# Reading an antibody interface with a heterocyst differentiation protein

The starting design is an antibody Fv modelled against a cyanobacterial heterocyst differentiation protein, which it meets mainly through two heavy-chain loops, CDR-H1 and CDR-H2. Every structure and binding outcome here comes from computation, not experiment.

Target sequence: MEKIEQYRQSIEELLISHADSDSSDLDIESQLILDTKNAHYQLLELGWEGMKRIYNCVMHLDIKDGKIWIQRNMIDVDIAQELLEIGIKKEDIVLGLHPPYKRPYTGYGVA

Starting design: VH: QITLKESGPTLVKPTQTLTLTCTFSGFGIYFSGVELSWIRQPPGKALEWLASILAFDIKPYNPSLKSRLTVTKDTSKNQVVLTMTNMDPVDTATYYCARSDDGTIVYWGQGTLVTVSS VL: DIQMTQSPSSLSTSVGDRVTITCRASQDISRGLAWYQQKPGKAPKLLIYDATSLHSGVASRFSGSGSGTDFTFTISSLQPEDVATYFCQQNRAVPATFGQGTKLEIK

A model of the two together, with the target as the first chain:
Amino acid sequence: MEKIEQYRQSIEELLISHADSDSSDLDIESQLILDTKNAHYQLLELGWEGMKRIYNCVMHLDIKDGKIWIQRNMIDVDIAQELLEIGIKKEDIVLGLHPPYKRPYTGYGVA
Amino acid sequence: QITLKESGPTLVKPTQTLTLTCTFSGFGIYFSGVELSWIRQPPGKALEWLASILAFDIKPYNPSLKSRLTVTKDTSKNQVVLTMTNMDPVDTATYYCARSDDGTIVYWGQGTLVTVSS
Amino acid sequence: DIQMTQSPSSLSTSVGDRVTITCRASQDISRGLAWYQQKPGKAPKLLIYDATSLHSGVASRFSGSGSGTDFTFTISSLQPEDVATYFCQQNRAVPATFGQGTKLEIK
């Protein structure tokens, strides 16, 4: 299996696993946005809480230059650790949610 | 409502290890943009950043104190713990737990004064 | 480490006066600077972030300017409740570093 295709499948598996755990509210739905051509992957949460519109990007991952970029995370879970447990190499994960000057201190990949 | 509160001993003898706990609520430490920091202020002196914890267990330490500092977490209790070894009277300070949003410190605990003396 | 140098170290002035405090970074920090107010026995309070942006709920008499290495904090018309120590902080490099503070008093 080609490395990029393996990484795509791993991202998809991760997002699906967290979409199911967010489905406890009947008026809130999880949507997967899988742009495989441009390698952008999102989990959205949207709906209504009473009269309040809910529209959140819960997770956003990209594949860029053969690496997985975690661009956004809004769940209280270590999803970088989850990618490691799936078998993704640590040097191939970039913590894009941190500013560039902090990334050398992470032990994860750098751009 | 975001809250942070420091707890631990107020008096420590030289050479002992200080353990301080920050109990927080209203946020997750793995959320994008969130950084939880330990910062101290000696009486009448400038603030000094000690250590932080960021999403995915990234724990930067102040290089000048790195060998003496350890940050750990217990996410089930919403707690972050600072351990500082080999305390000395010059380490007497008010110790703060603080939360940064996008690199800027926005929320501060009330602080706890730790006195190091015989 | 990036050194932050504030001037002046203390200042005594009258209610209604304009107050100016400067902060100089030892190297270029772009706009990575915040200003804090600290009253005795209290935790610091964020006033200005990103050099110029007013934090939510902060009075409009407070402002910040500058980028690179030279930064200015201004109180346009000093109020009695503004008696405090003010300091800058850079957030562009690890370790985060703070100015030594400016003690502001009213005559």

Numbering is sequential along each chain. Binder residues are marked heavy or light; all others belong to the target.

In CDR-H1, heavy Tyr30, Phe31 and Ser32 lie along the target from Arg72 to Asp78. In CDR-H2, heavy Phe56 sits in a largely hydrophobic patch that includes Ile70, Ile79, Leu95 and Leu97. Heavy Glu35 forms a salt bridge with Lys102, while light Asn91 and light Val94 meet Tyr101.

## Mutant 1

Heavy Tyr30 rests against Asp76, Val77 and Asp78, and its backbone hydrogen-bonds to Asn73. How would you describe the expected impact on binding of asparagine in its place?

Prediction: Positive, most likely. Asparagine keeps the Asn73 bond and hydrogen-bonds to Asp76 through both side chain and backbone. The heavy Ile29 backbone also bonds to Asp76, and heavy Asp57 no longer sits near the like-charged Asp78. A small polar residue probably lets the loops fit more closely. This becomes the working design.

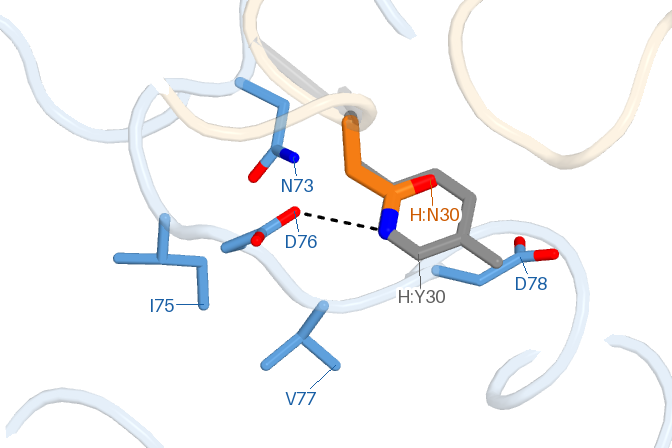
Asparagine (new, orange) in place of heavy Tyr30 (old, gray), with target Asn73 and Ile75 through Asp78 in blue. Here and below, any dashes link polar atoms that lie close in one sampled model; some don't hold up in repeat predictions, and the text doesn't count them.

## Mutant 2

Heavy Ile29 now makes a backbone hydrogen bond to Asp76. With histidine in its place, should the mutant bind better or worse than the working design?

Prediction: It should bind far worse. No reliable bound arrangement emerges, so contacts cannot explain the loss. The aliphatic side chain may help shape CDR-H1.

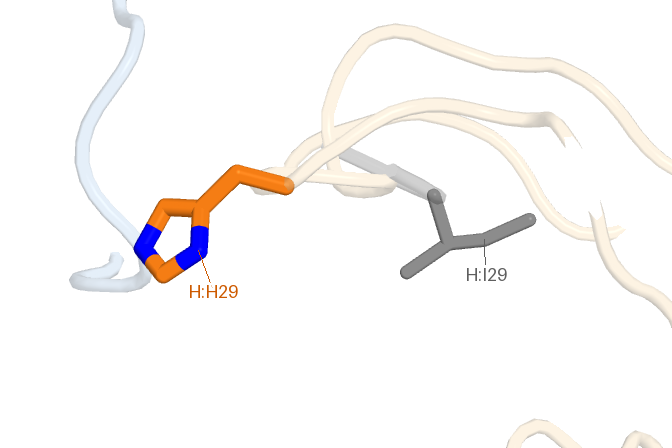
Histidine in place of heavy Ile29, with the previous binder overlaid on the new pose.

## Mutant 3

Heavy Gly28 grazes Asp76, while heavy Phe56 contacts Ile70, Asn73, Asp78, Ile79, Ala80, Leu95 and Leu97. True or false: with proline in place of the glycine and tyrosine in place of the phenylalanine, predicted binding holds up.

Prediction: False; it falls sharply. The complex cannot be modelled with confidence. Proline may strain the loop, or the tyrosine hydroxyl may be costly to bury, but the effects cannot be separated.

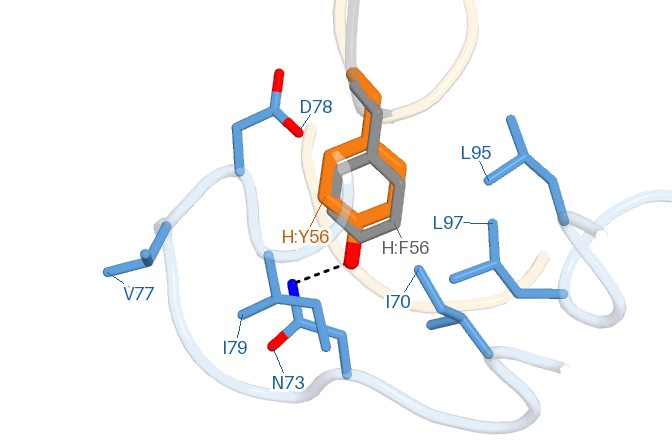
Tyrosine in place of heavy Phe56, with target Ile70, Asn73, Ile79, Leu95 and Leu97.

## Mutant 4

Heavy Phe31 lies against Met74, Ile75 and Asp76; heavy Pro60 has no lasting target contact. Classify the predicted effect of isoleucine in place of each: is binding increased, decreased or unchanged?

Prediction: Increased. Heavy Ile31 keeps the same partners, and heavy Ile60 reaches Lys102 and Tyr105. The added nonpolar contact plausibly helps, though neither mutation can be credited alone. Both enter the working design.

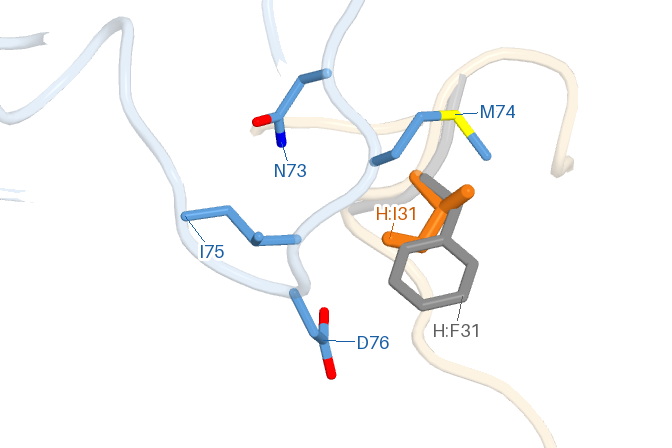
Isoleucine in place of heavy Phe31, with target Asn73 through Asp76.

## Mutant 5

Heavy Gly28 skims Asp76, and heavy Asn30 hydrogen-bonds to Asn73 and Asp76. Can you tell whether phenylalanine in place of the glycine, with tyrosine in place of the asparagine, improves predicted affinity?

Prediction: No, computed affinity drops. Both rings touch Asp76, but its hydrogen bonds with heavy positions 29 and 30 disappear, as does its contact with heavy Ile31. Aromatic packing seems a poor exchange for hydrogen bonds to an aspartate.

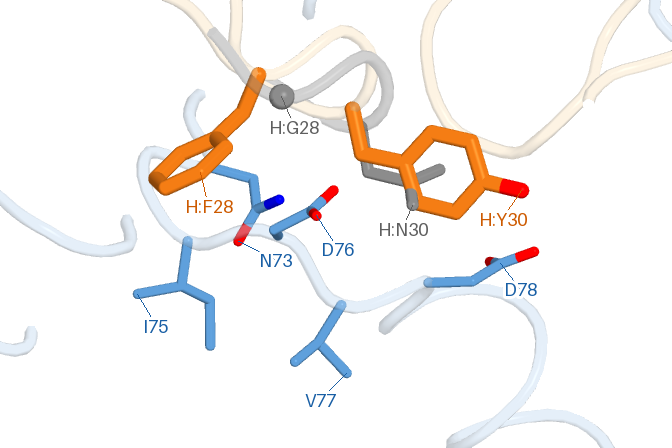
Phenylalanine and tyrosine in place of heavy Gly28 and Asn30, with target Asn73 and Asp76.

## Mutant 6

Heavy Gly28 and light Ala93 only brush Asp76 and Tyr101, respectively. How would you describe the expected impact on binding of arginine in place of the glycine and isoleucine in place of the alanine?

Prediction: Negative, most likely. Arginine forms a salt bridge with Asp76, while light Ile93 stays marginal. However, heavy Ile29 and Ile31 lose Asp76, and heavy Asn30 loses Val77. The new charge pair may not repay the disturbance to the loop, although the light mutation could also contribute.

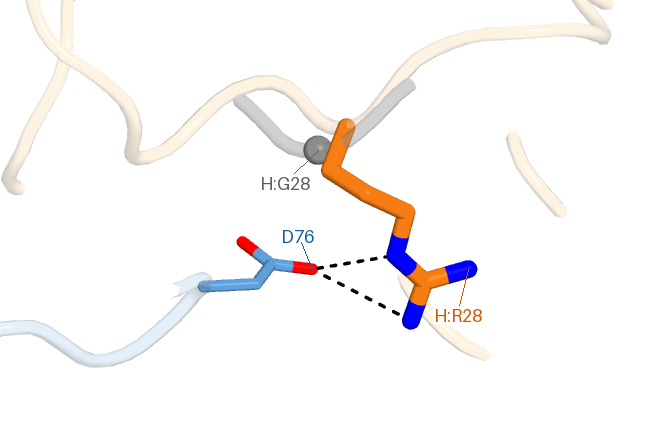
Arginine in place of heavy Gly28, with target Asp76.

## Mutant 7

Heavy Asn30 bonds to Asn73 and Asp76 through its backbone, and to Asp76 through its side chain. With tyrosine in its place as the only mutation, should binding be better or worse than in the working design?

Prediction: Far worse. Tyrosine keeps the backbone bonds and touches Asp76, Val77 and Asp78, but the side-chain bond is gone. Together with mutant 1, this suggests that the amide's bond to Asp76 matters more than extra bulk.

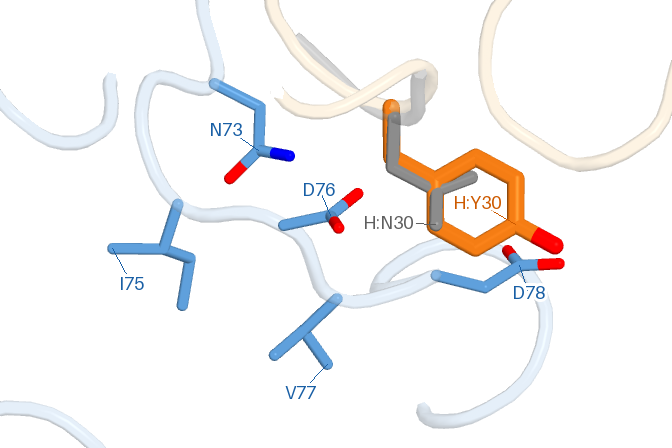
Tyrosine in place of heavy Asn30, with target Asn73 and Ile75 through Asp78.

## Mutant 8

Heavy Ile31 covers Met74, Ile75 and Asp76, and heavy Leu54 leans on His98. True or false: with serine in place of the isoleucine and aspartate in place of the leucine, binding should at least match the working design.

Prediction: False; it should be far weaker. The binder finds no dependable placement. Both mutations replace hydrophobic surface with polar groups, so either could be responsible.

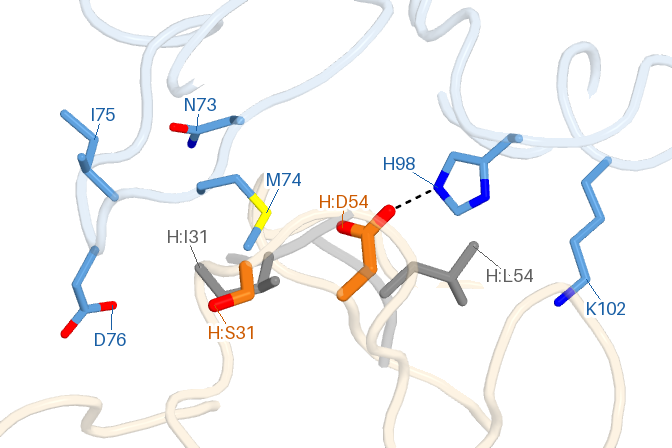
Serine and aspartate in place of heavy Ile31 and Leu54, with target Met74, Ile75 and His98.

## Mutant 9

Heavy Gly28 hardly reaches Asp76, while heavy Ile31 spans Met74 to Asp76. With phenylalanine in place of the glycine and threonine in place of the isoleucine, classify predicted binding as increased, decreased or unchanged.

Prediction: Greatly decreased. Phenylalanine finds no steady partner, and threonine retains only Met74. Heavy Ile29 and Asn30 lose their backbone bonds to the target, which probably outweighs new packing by heavy Ser32 and Ala55. Either mutation could have shifted the loop.

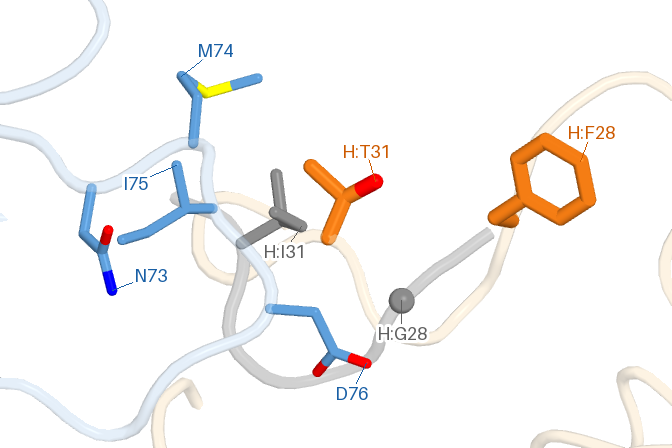
Phenylalanine and threonine in place of heavy Gly28 and Ile31, with target Asn73 through Asp76.

## Mutant 10

Heavy Ile29 bonds to Asp76 through its backbone, and heavy Leu54 contacts His98. Does arginine in place of the isoleucine, with lysine in place of the leucine, improve expected affinity?

Prediction: No, modelled affinity drops steeply, with no trustworthy structure to inspect. Arginine may unsettle CDR-H1, or lysine may be unwelcome near the target's Lys102; both ideas are conjecture.

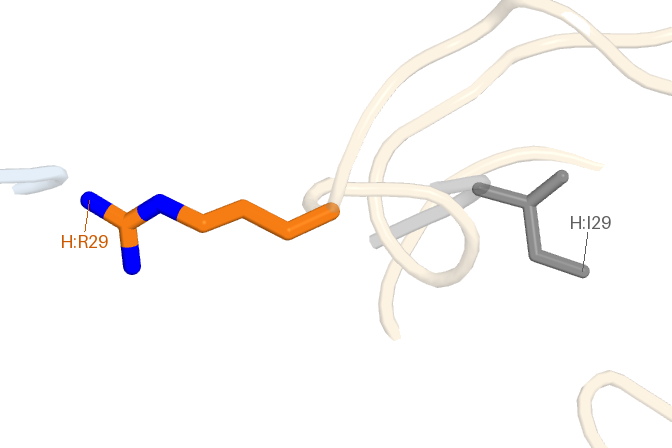
Arginine in place of heavy Ile29, with the previous binder overlaid on the new pose.

## Mutant 11

Heavy Ile29 offers its backbone to Asp76, while heavy Gly103, in CDR-H3, has no consistent target contact. How would you describe the expected impact on binding of leucine in place of the isoleucine and threonine in place of the glycine?

Prediction: Positive, most likely. Leucine preserves the backbone bond, and threonine meets Pro99. The pair seems to extend the interface while keeping CDR-H1 seated, though their separate shares are unknown. Both join the working design.

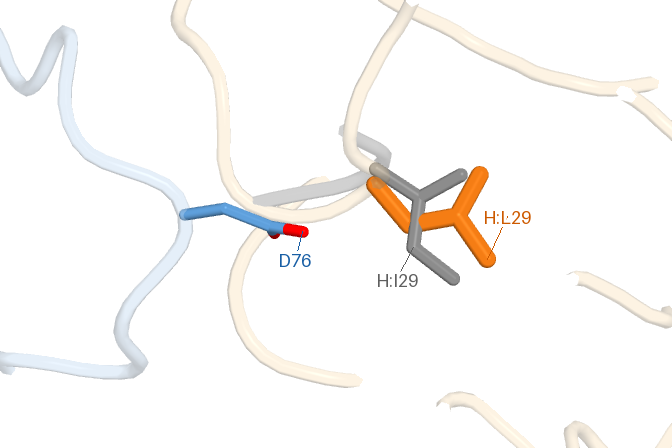
Leucine in place of heavy Ile29, with target Asp76.

## Mutant 12

Heavy Ile31 contacts Met74 through Asp76, and heavy Phe56 fills the patch around Ile70, Ile79 and Leu95. With histidine in place of the isoleucine and tryptophan in place of the phenylalanine, should the mutant bind better or worse than the working design?

Prediction: It should bind far worse. Histidine makes no stable contact, and heavy Leu29 loses its Asp76 bond. Tryptophan hydrogen-bonds to the Val77 backbone but gives up Ile70, Ile79, Ala80 and Leu95. Its ring may be too large for the patch, though both sites suffer.

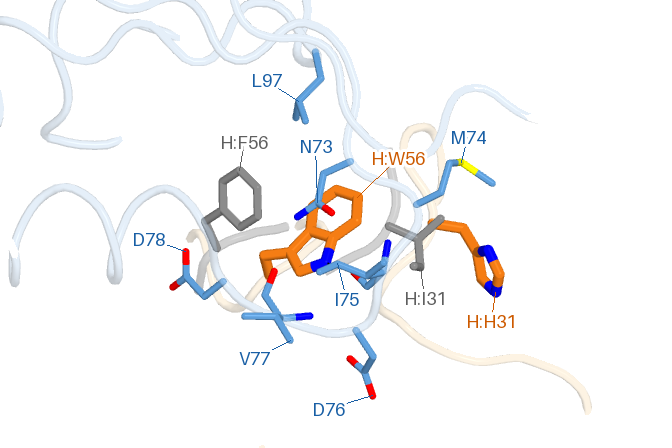
Histidine and tryptophan in place of heavy Ile31 and Phe56, with target Asn73 through Asp78 and Leu97.

## Mutant 13

Heavy Ile58 nestles against Leu95, Thr106 and Tyr108; light Ala93 grazes Tyr101. True or false: methionine in place of the isoleucine, with aspartate in place of the alanine, weakens predicted binding.

Prediction: True, it should bind less well. Methionine keeps Thr106 but trades Leu95 and Tyr108 for His98 and Lys102, while aspartate scarcely meets Tyr101. Losing hydrophobic partners is a plausible cause, but the added charge cannot be excluded.

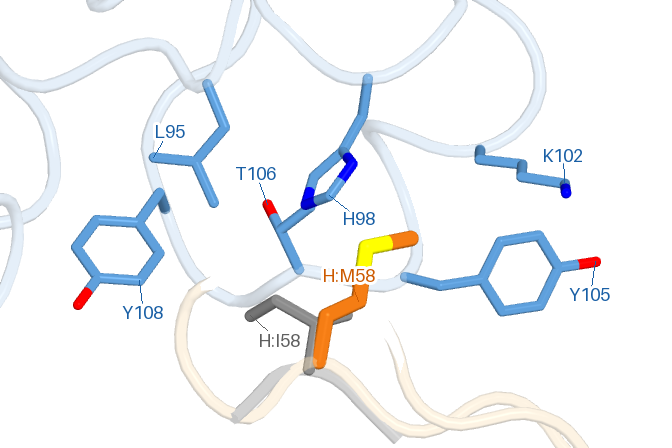
Methionine in place of heavy Ile58, with target Leu95, His98, Lys102, Thr106 and Tyr108.

## Mutant 14

Heavy Ser32 touches Leu97 and hydrogen-bonds to the Asn73 backbone through both its own backbone and its hydroxyl. With leucine in its place, classify predicted binding as increased, decreased or unchanged.

Prediction: Greatly decreased. Leucine keeps the backbone pairing and contacts Arg72, Met74 and Leu97, but cannot replace the hydroxyl's bond. This spot appears to need a small polar group more than added packing.

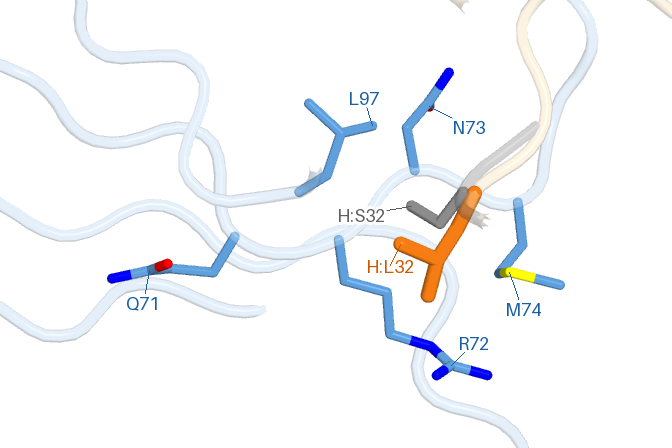
Leucine in place of heavy Ser32, with target Arg72, Asn73, Met74 and Leu97.

## Mutant 15

Light Val94 sits against Tyr101 and Tyr105. Would isoleucine in its place improve predicted affinity?

Prediction: No, computed affinity is about steady. Isoleucine keeps both tyrosines and adds Lys102, suggesting room for an extra carbon but little reward. The working design keeps valine.

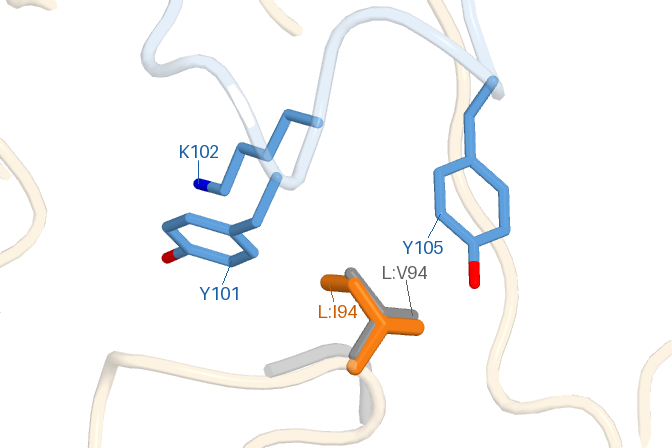
Isoleucine in place of light Val94, with target Tyr101, Lys102 and Tyr105.

## Mutant 16

Heavy Gly28 brushes Asp76, while heavy Ser32 bonds to Asn73 and touches Leu97. How would you describe the expected impact on binding of serine in place of heavy Gly28 and proline in place of heavy Ser32?

Prediction: Strongly negative, most likely. Neither new residue holds a target contact, and heavy Leu29 and Asn30 lose their backbone bonds, despite gains elsewhere at Tyr101, Tyr105 and Thr106. Proline lacks both a hydroxyl and a backbone NH, which could help release the loop, though it is not tested alone.

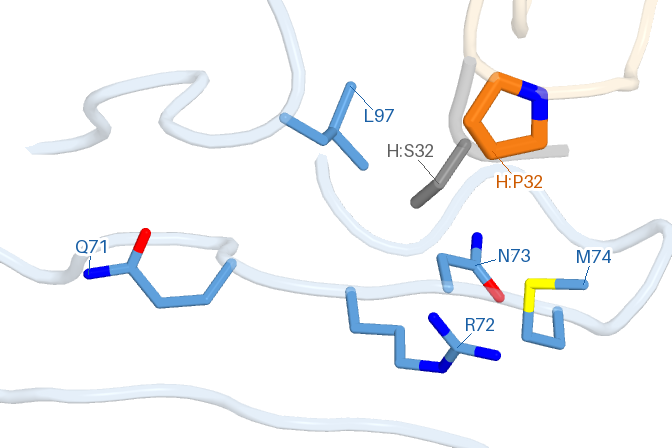
Proline in place of heavy Ser32, with target Arg72, Asn73, Met74 and Leu97.

## Mutant 17

Heavy Leu54 rests on His98, to which the heavy Ala55 backbone hydrogen-bonds. With histidine in place of the leucine and methionine in place of the alanine, should binding be better or worse than in the working design?

Prediction: Far worse. Histidine contacts His98 and Lys102; methionine reaches Asn73 and Leu97 but loses the His98 bond. Heavy Ser32 and Phe56 part from Leu97, and heavy Ile58 from Leu95, suggesting that the added bulk displaces well-seated neighbours.

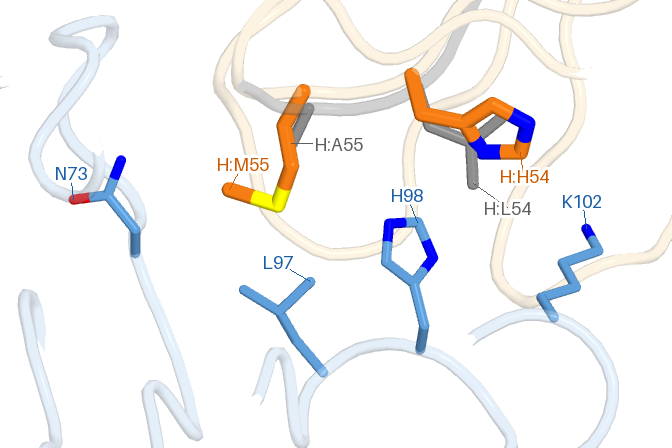
Histidine and methionine in place of heavy Leu54 and Ala55, with target Asn73, Leu97, His98 and Lys102.

## Mutant 18

Heavy Leu29 bonds to Asp76 through its backbone. True or false: with lysine in its place, the binder should hold the target at least as well as the working design.

Prediction: False; it should bind far less well. Lysine only skims Asp76, and heavy Asn30 loses its hydrogen bonds to Asn73 and Asp76. Heavy Ser32 bonds to Asp76 instead, implying that the loop slips without an aliphatic residue at heavy position 29.

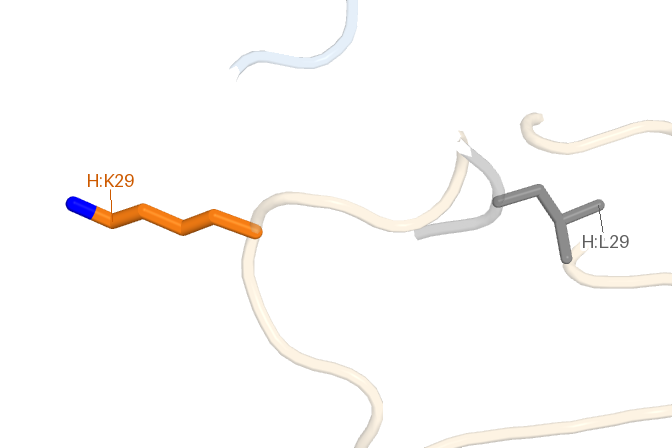
Lysine in place of heavy Leu29, with the previous binder overlaid on the new pose.

## What this target wants

The best design is mutant 11, predicted to bind far better than the start and modelled with a confident interface. It carries heavy Leu29, Asn30, Ile31, Ile60 and Thr103.

Final design: VH: QITLKESGPTLVKPTQTLTLTCTFSGFGLNISGVELSWIRQPPGKALEWLASILAFDIKIYNPSLKSRLTVTKDTSKNQVVLTMTNMDPVDTATYYCARSDDTTIVYWGQGTLVTVSS VL: DIQMTQSPSSLSTSVGDRVTITCRASQDISRGLAWYQQKPGKAPKLLIYDATSLHSGVASRFSGSGSGTDFTFTISSLQPEDVATYFCQQNRAVPATFGQGTKLEIK

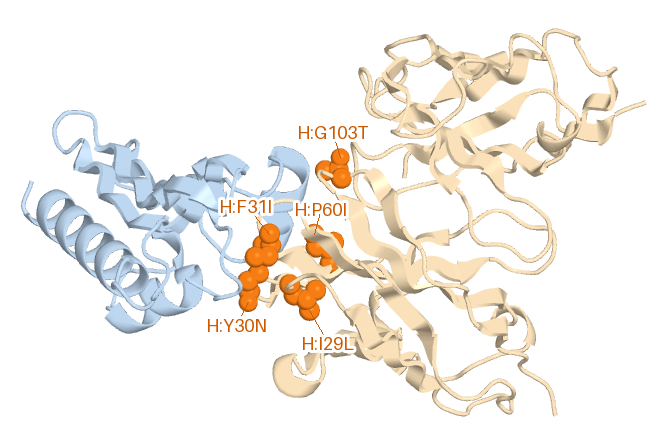
The final complex, with the target pale blue, the binder pale orange and side chains that differ from the start as orange spheres.

The predictions favor a CDR-H1 hydrogen-bonded closely to the target's Asn73 and Asp76. On the heavy chain, that means leucine or isoleucine at 29, asparagine at 30, a hydrophobic side chain at 31 and serine at 32. No mutant replacing heavy Gly28 comes out ahead, although each carries a second mutation.

In CDR-H2, they favor heavy Phe56 in the hydrophobic patch, heavy Leu54 and a small heavy Ala55 beside His98, and heavy Ile58 against Leu95 and Tyr108. Heavy Ile60 and Thr103 widen the contact, each as part of a favorable pair. The heavy Glu35 salt bridge and light Asn91 backbone bond persist but are untested, and light position 94 accepts valine or isoleucine.

The clearest choices to avoid are histidine or lysine at heavy 29, tyrosine at heavy 30 and leucine at heavy 32. Paired mutations also caution against polar residues at heavy 31 or 54 and larger ones at heavy 55 or 56. In these models, new contacts seldom pay when they cost the hydrogen bonds to Asn73 and Asp76.